Side-chain swaps in a minibinder against a transmembrane protein

The surface this binder covered was an exposed strand edge, the sheet beside it and a neighbouring helix, on a transmembrane protein from the 50 kb inversion clade. The 80-residue minibinder paired one of its strands with that edge, ran a loop across the sheet and leaned its second helix against the target's helix. All structures and outcomes here were computed, and none was confirmed by experiment.

Target sequence: MFIKEGTHRTLKEEMRKSMFYEITLEQKWEQVFSCDNNDGKKGNTVNVDAVVQKEVVVIAGWEAMMDNKMDVAESFLWFNSMNNVGEKNSVGLSMAIVERMKWEEERVGWLGGKEKGFQVKKVEEFEGTNKGWKKFGCYVLVETFVIKRLDGGIVLTYAFKHHHQLRSKWE

Starting binder: GPLTPEEEERIRRHNRLPEDSLREALRLAFENRRIPSFENVGRTQPAFIITLSSGPLVAYRHDPDTGEWHLLLEVPFPPL

Predicted structure:
């Protein structure tokens, strides 16, 4: 068993309801900084400065936090989110899944370690003519593991944001 | 109703067996991982799907050039 939804299911209930999950990896270029030059006054240089979370877990539409509580089996990591009316949602992920997701992401360049985020700080220069750009965007590669039930319901998403995979776009 | 001892053991086998299979499925899925195209920056692109079930584990990789899905791994339901 790799996924547990809620904290009060018996083994029998889990066997009947939670045995079918799907993991999808999704990729997206997420904008982390933008700058407009609609009046043409900014010249050809943009100073990018943004702080980006390294990883984000979402349950039921709300950012989740890892619970330091251990399951008796000690093989699950628990995540909890709370909506704006105080309703709590809990999902347990097998440590085998979480450790493997992190290992694969680190192997392809994701910055691990104990810091919660990274800073994108750099100077970008437009190589066209002055007044040739209206919008600038800086983007980071985000790879998100999406855990669904087979009915299509999203149980949890686990996003990894790659500090070495940056792209800039001038429009 | 309650689960028979045979049903419990079958489910326990599925819970223990898939860890190595999941590791291999993720390894195969990441082996051909590509940086997604920057042309459609606002769009989410799927890279792979891995099913986790009480039956066979099945993994597919998305080919962004053709839009096709390719089977990477199928671990059959183990006999009891």
């Amino acid at each position: 068993m790799f996924i547990k939804e809620g904290t009060h299911r018996t083994l029998k209930e889990e066997m009947r309801k939670s045995m079918f999950y799907e993991i999808t990896l999704e990729q997206k270029w997420e904008q982390v900084f933008s700058c407009d030059n609609n009046d043409g006054k900014k010249g050809n240089t943009v100073n990018v400065d943004a702080v980006v979370q390294k990883e984000v877990v979402v349950i039921a539409g709300w950012e989740a936090m890892m619970d330091n509580k251990m399951d008796v089996a000690e093989s699950f990591l628990w995540f909890n989110s709370m909506n704006n009316v105080g309703e709590k949602n809990s999902v347990g992920l097998s440590m085998a899944i979480v450790e493997r997701m992190k290992w694969e992401e680190e192997r392809v360049g994701w910055l691990g370690g104990k810091e919660k985020g990274f800073q994108v700080k750099k100077v970008e220069e437009f190589e066209g003519t002055n007044k040739g750009w209206k919008k600038f965007g800086c983007y980071v590669l985000v790879e998100t593991f999406v855990i669904k039930r087979l009915d299509g319901g999203i149980v949890l998403t686990y996003a990894f944001k790659h500090h070495h995979q940056l792209r800039s776009k001038w429009e | 109703g309650p689960l028979t001892p045979e049903e419990e053991e079958r489910i326990r086998r599925h819970n223990r067996l898939p860890e190595d299979s999941l590791r291999e499925a993720l390894r195969l899925a990441f082996e051909n991982r590509r940086i997604p195209s920057f042309e459609n920056v606002g769009r989410t692109q799927p890279a792979f799907i891995i099913t986790l079930s009480s039956g066979p584990l099945v993994a597919y990789r998305h080919d962004p050039d053709t839009g096709e899905w390719h089977l990477l791994l199928e671990v059959p339901f183990p006999p009891l």

The first mutant was P36L, in the binder's sheet-crossing loop. Pro36 rested against the target's Gln27, Trp29 and Leu141 and made a backbone hydrogen bond to Trp29. The swap was predicted to weaken binding greatly. The binder could no longer be placed reliably, so there were no new contacts to read. Proline restricts its backbone, and the loop may have depended on that stiffness.

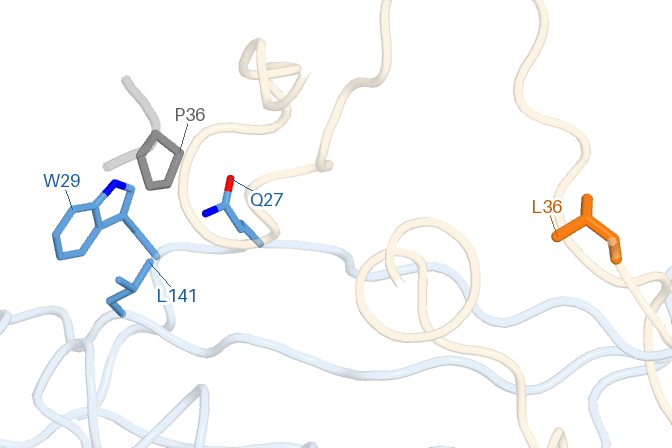
P36L laid onto the earlier pose, with the old side chain gray, the new one orange and target residues Gln27, Trp29 and Leu141 blue. Here and below, any dashes link polar atoms that lie close in one sampled model; the text goes by what most predictions agree on, which may be fewer bonds.

I50V shortened a residue in the binder's pairing strand, where Ile50 made a backbone hydrogen bond with the target's Ile23. The computed result was weaker binding. Val50 kept that bond and binder Ser54 reached target Phe20, but contacts with the target's Arg100, Val108 and Gln165 were lost. The missing methyl group may have changed how the binder sat as a whole.

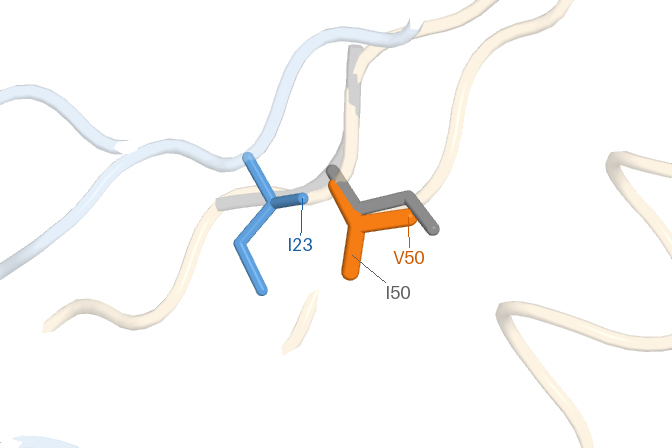
I50V beside the target's Ile23.

F38Q and F48N together replaced two aromatic rings with polar amides. In the binder's loop, Phe38 touched the target's Trp29, Tyr139, Arg167, Ser168 and Lys169, while Phe48 in the strand lay against target Leu25 and paired with its backbone. The two swaps left a much weaker predicted binder, with no dependable bound position. Lost nonpolar packing was a likely cause, though neither swap could be blamed alone.

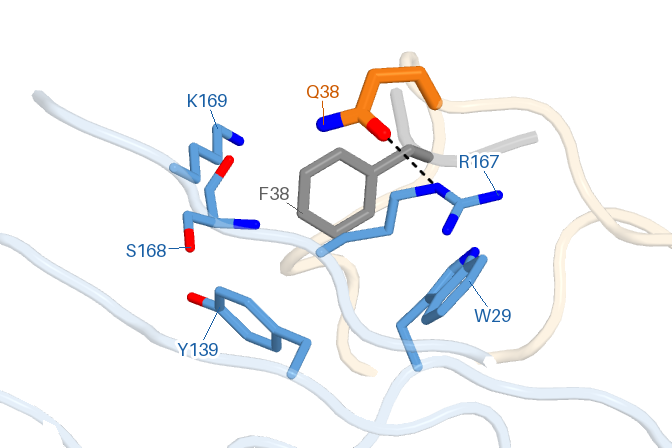
F38Q with the target's Trp29, Tyr139, Arg167, Ser168 and Lys169.

F48M changed only the strand position, putting a flexible, nonpolar chain where the ring had met target Leu25. It was predicted to weaken binding. Met48 held the backbone pairing but gave up the packing against Leu25, and binder Ser37 lost its hydrogen bond to target Trp29. The broad ring probably covered that leucine better than methionine could.

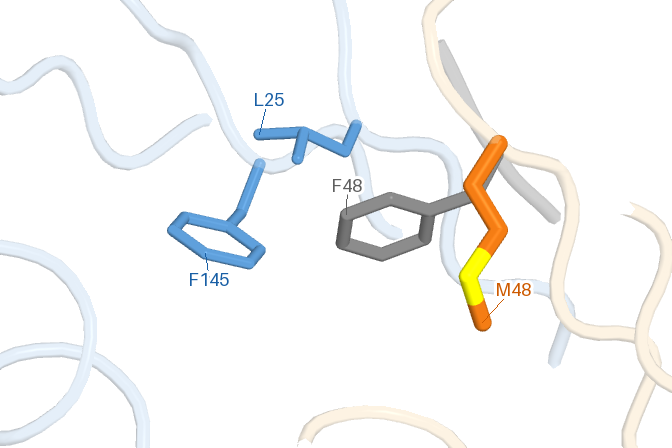
F48M near the target's Leu25 and Phe145.

E19Q came with P36R. Glu19, in the binder's second helix, touched target Ala96, and Pro36 sat among target Gln27, Trp29 and Leu141. Far weaker binding was computed for the pair, and no trustworthy complex emerged. A long, charged arginine may have been a poor substitute for the compact proline, but the share due to E19Q was unknown.

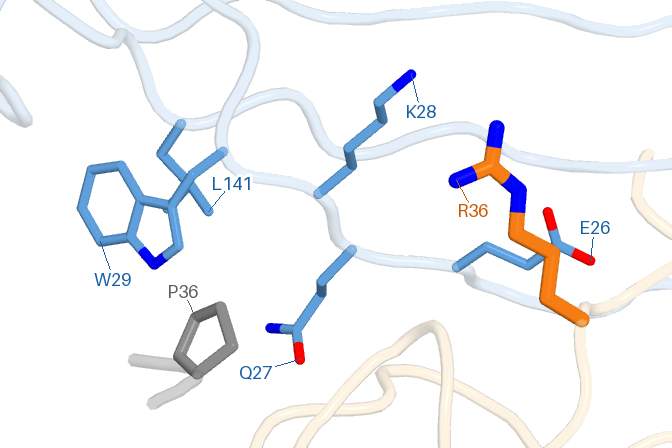
P36R overlaid on the earlier pose, near the target's Gln27, Trp29 and Leu141.

L22E and F30R put charges into the binder's second helix. Leu22 had touched the target's Phe2 and Ile97, and Phe30 the target's Leu25, Glu104, Glu105, Val108 and Phe145. These swaps made for a much weaker binder in the prediction, which settled on no clear pose. Despite the nearby glutamates, both sites were substantially nonpolar, so burying either charge could have been costly.

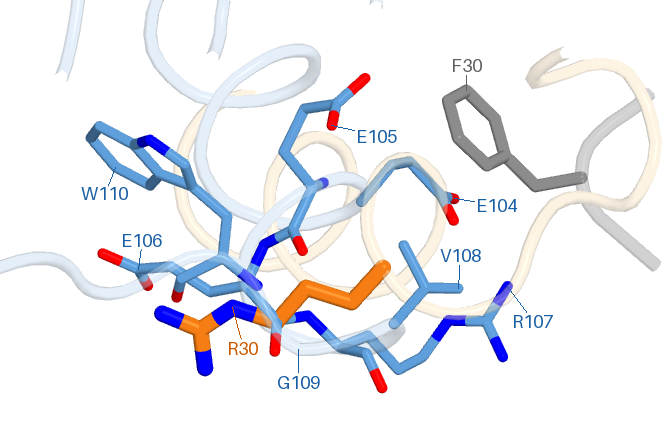
F30R superimposed on the earlier pose, beside the target's stretch from Glu104 to Trp110.

P36Q offered a neutral, polar side chain where the binder's proline had met target Gln27, Trp29 and Leu141. It was predicted to weaken binding sharply, and the binder's placement became uncertain. Glutamine could form side-chain hydrogen bonds, but it presumably did little to hold the loop's shape.

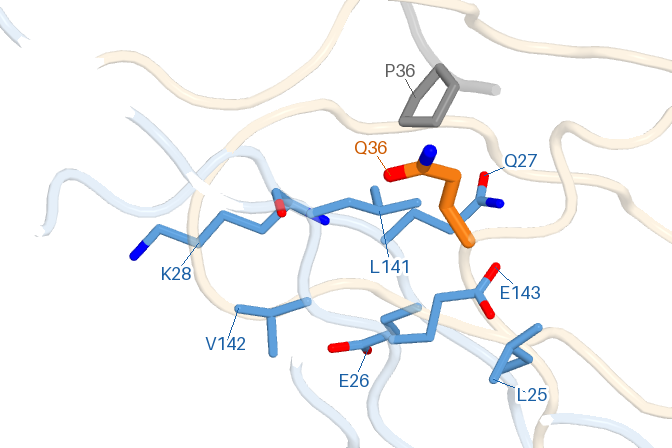
P36Q laid onto the earlier pose, with target residues including Gln27, Leu141 and Glu143.

P36Y put an aromatic ring at the same binder position, next to target Trp29. The calculation gave far weaker binding, again without a credible pose. The larger surface apparently could not make up for the proline's compact shape or backbone restraint.

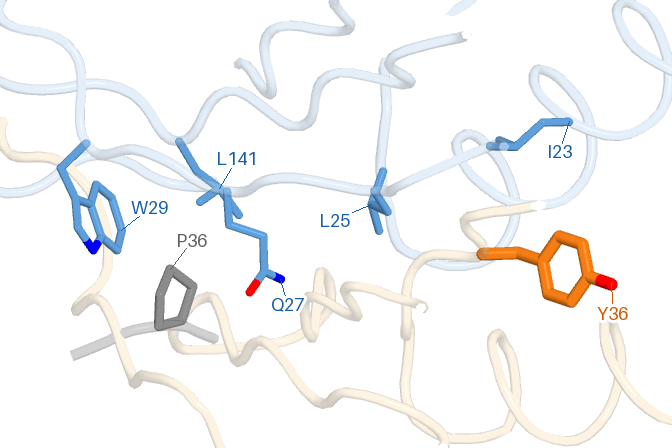
P36Y overlaid on the earlier pose, among the target's Ile23, Leu25, Gln27, Trp29 and Leu141.

E8T was combined with P36K. Glu8, in the binder's first helix, only grazed target Met15, while Pro36 had its usual contacts around target Trp29. The pair left a far weaker predicted binder whose position could not be resolved. The earlier single swaps made the loss of proline the likelier cause, although E8T was not tested separately.

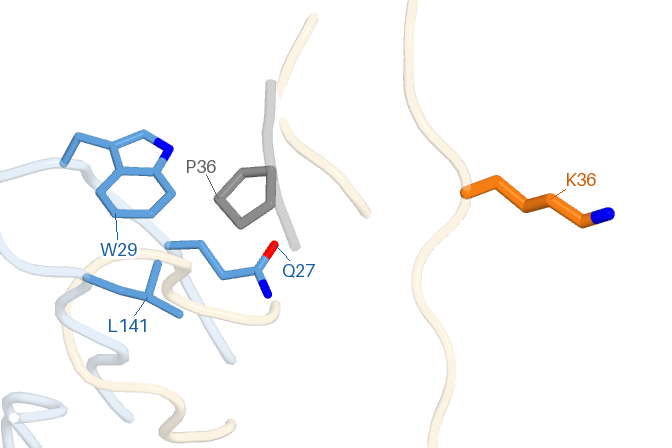
P36K superimposed on the earlier pose, by the target's Gln27, Trp29 and Leu141.

F30Y added a hydroxyl to the binder ring that lay against target Leu25, Glu104, Glu105, Val108 and Phe145. It had essentially no predicted effect on binding and was not kept. Tyr30 formed a hydrogen bond to Glu105 and retained its packing except with Leu25. Elsewhere, binder Ser54 met target Phe20, and binder Ser37 lost its bond to target Trp29. The gains and losses seemed to cancel.

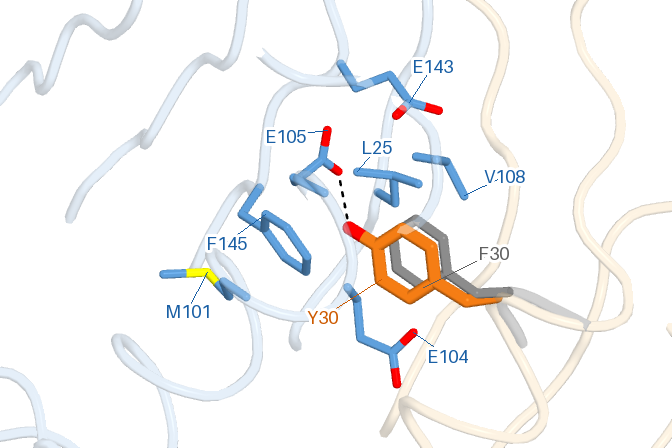
F30Y among target residues including Leu25, Glu104, Glu105, Val108 and Phe145.

S37P changed the binder loop residue after Pro36, a serine with a backbone hydrogen bond to target Trp29. Tighter binding was computed, and this mutant replaced the starting binder as the best design so far. Pro37 itself only brushed Trp29. The new contacts were in the binder's second helix, where Glu19 hydrogen-bonded to the backbone of target Ala96, and Leu22 and Arg23 settled against that alanine. Some contacts with target Arg100, Glu105 and Val108 were lost. Consecutive prolines may have stiffened the loop and helped reseat the helix.

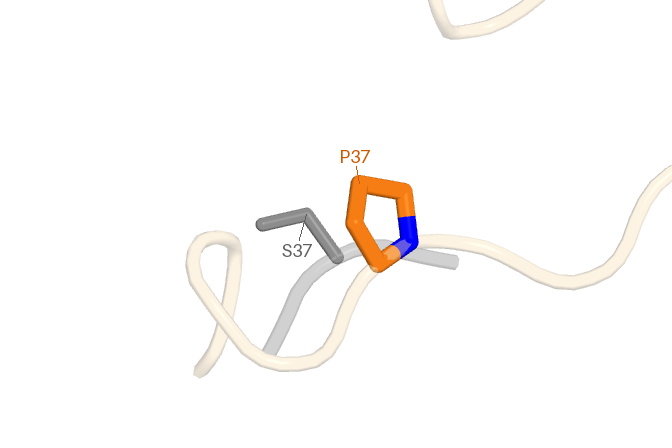
S37P, with no target residue near enough to draw.

With Pro37 carried forward, the next mutant combined P36I and T51Q. Binder Pro36 now lay against target Gln27 and Leu141, still bonded to Trp29, and Thr51 in the binder's strand lightly touched target Tyr21 and Glu22. The pair was predicted to weaken binding greatly. Ile36 made backbone hydrogen bonds to Gln27 and Trp29 but no longer reached Leu141. Despite some gains elsewhere, binder Glu19 lost its bonds to target Ser94 and Ala96, and binder Leu22 came away from Ala96. That loosening of the helix may have been the cost, and either swap could have caused it.

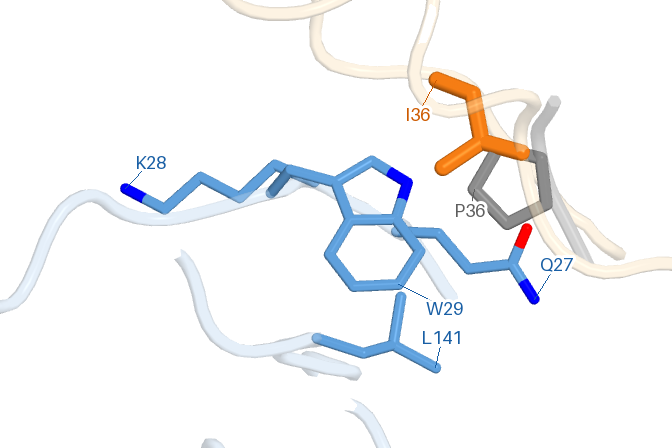
P36I with the target's Gln27, Lys28, Trp29 and Leu141.

P37R replaced the binder's new proline, which had only slight contact with target Trp29. It left a much weaker binder by prediction. Arg37 hardly met Trp29 either, and although some of the starting contacts returned, the hold of binder Glu19 and Leu22 around target Ser94 and Ala96 was lost. With both serine and arginine behind proline, this position seemed to act through backbone shape.

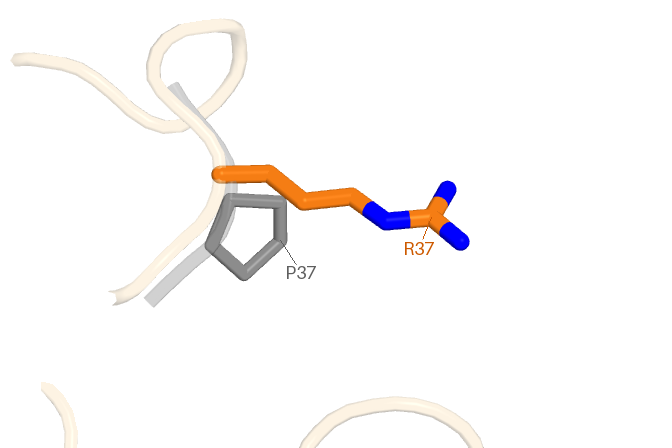
P37R, with no target residue within drawing distance.

P36I was then paired with F38P. Binder Pro36 touched target Gln27 and Leu141, and Phe38 spanned the target's Trp29, Tyr139 and Arg167 to Lys169. Computed binding was about unchanged, so neither swap was kept. Ile36 lay along target Gln27, Lys28 and Trp29, with backbone bonds to Gln27 and Trp29. Pro38 reached only Trp29 and Arg167, but binder Gly42 gained a backbone bond with Trp29. Pro36 was therefore replaceable in this setting, perhaps because prolines at 37 and 38 braced the loop another way.

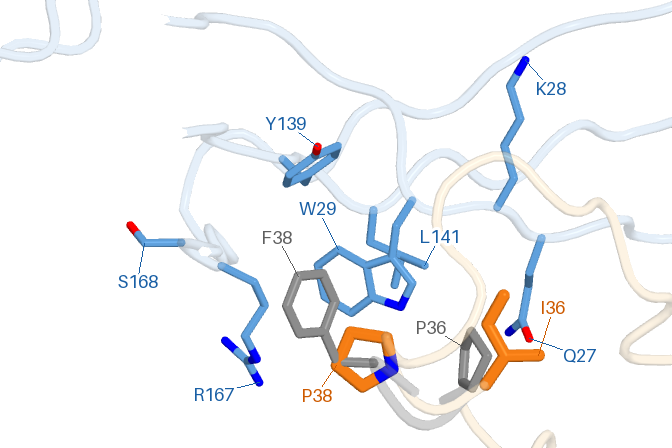
P36I and F38P near target residues including Gln27, Lys28, Trp29 and Arg167.

N15A and P56G were made together. Asn15, in the binder's first helix, by now only skimmed target Met1, and Pro56, in a binder loop, had no lasting target contact. The pair was predicted to improve binding and joined Pro37 in the best design so far. Neither Ala15 nor Gly56 touched the target consistently, so the contacts did not explain the gain. Alanine's preference for helices or glycine's freedom in turns might have helped the fold, but the two swaps were not separated.

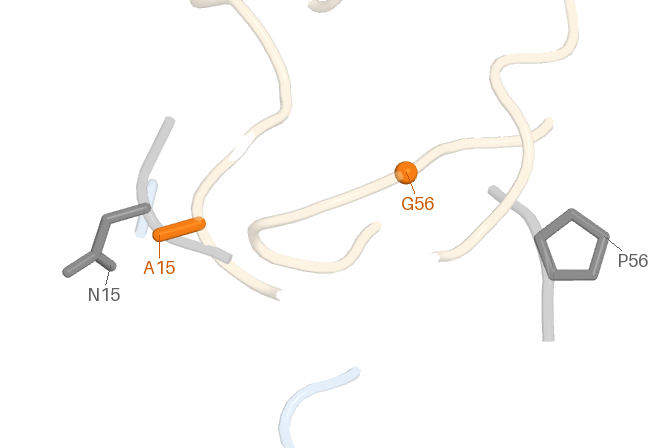
N15A and P56G, with the old binder laid onto the new pose and no target residue close enough to draw.

I11T came with F38Y. Ile11, in the binder's first helix, lay against the target's Leu11 and Met15, and Phe38 still covered the target patch around Trp29 and Tyr139. The swaps left an about equally good predicted binder and were not carried forward. Thr11 had no stable target contact, Tyr38 kept only target Arg167, and binder Gly42 gained a backbone bond with Trp29. That bond may have offset the lost packing.

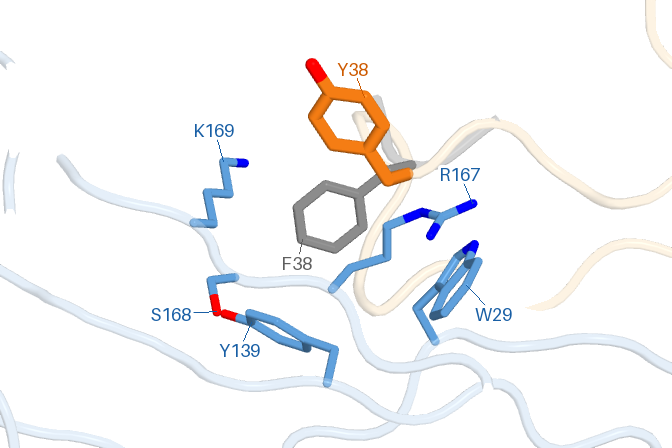
F38Y beside the target's Trp29, Tyr139, Arg167, Ser168 and Lys169.

The best design overall carried N15A, S37P and P56G, and its predicted binding was far better than that of the starting binder.

Final binder: GPLTPEEEERIRRHARLPEDSLREALRLAFENRRIPPFENVGRTQPAFIITLSSGGLVAYRHDPDTGEWHLLLEVPFPPL

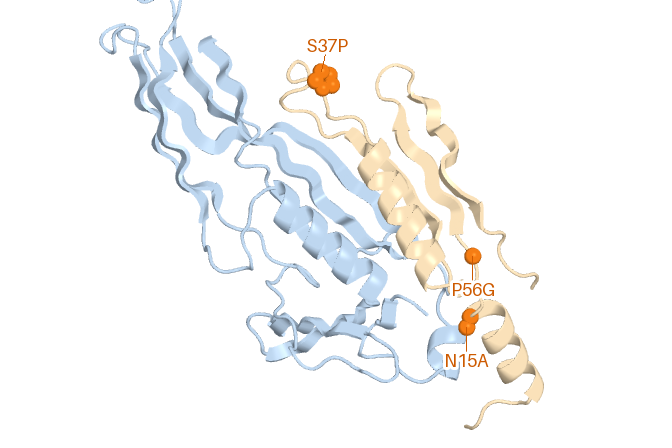
The whole final complex, with the target pale blue, the binder pale orange and the side chains changed by N15A, S37P and P56G as orange spheres.

For this target, the predictions favored a binder strand, positions 45 to 52, paired with the target's edge from Tyr21 to Gln27. Side chains mattered there even when the pairing survived: phenylalanine did better than methionine at 48, and isoleucine better than valine at 50. On the binder's second helix they favored nonpolar packing, with Leu22 against target Phe2, Ala96 and Ile97, and either phenylalanine or tyrosine at 30 near target Phe145. Binder Glu19 added a hydrogen bond to target Ala96, and binder Arg23 and Arg33 formed salt bridges with target Glu99 and Glu143, though these were never tested alone.

Around target Trp29, the predictions favored a proline-rich binder loop, with Pro36 and Pro37 followed by Phe38. Tyrosine or proline at 38 was tolerated alongside a second swap, and Ala15 with Gly56 helped as a pair away from the main contacts. The changes they disfavored most were charging binder positions 22 and 30 together, putting polar amides at both 38 and 48, trading Pro37 for arginine, and removing Pro36 without a compensating change in the loop.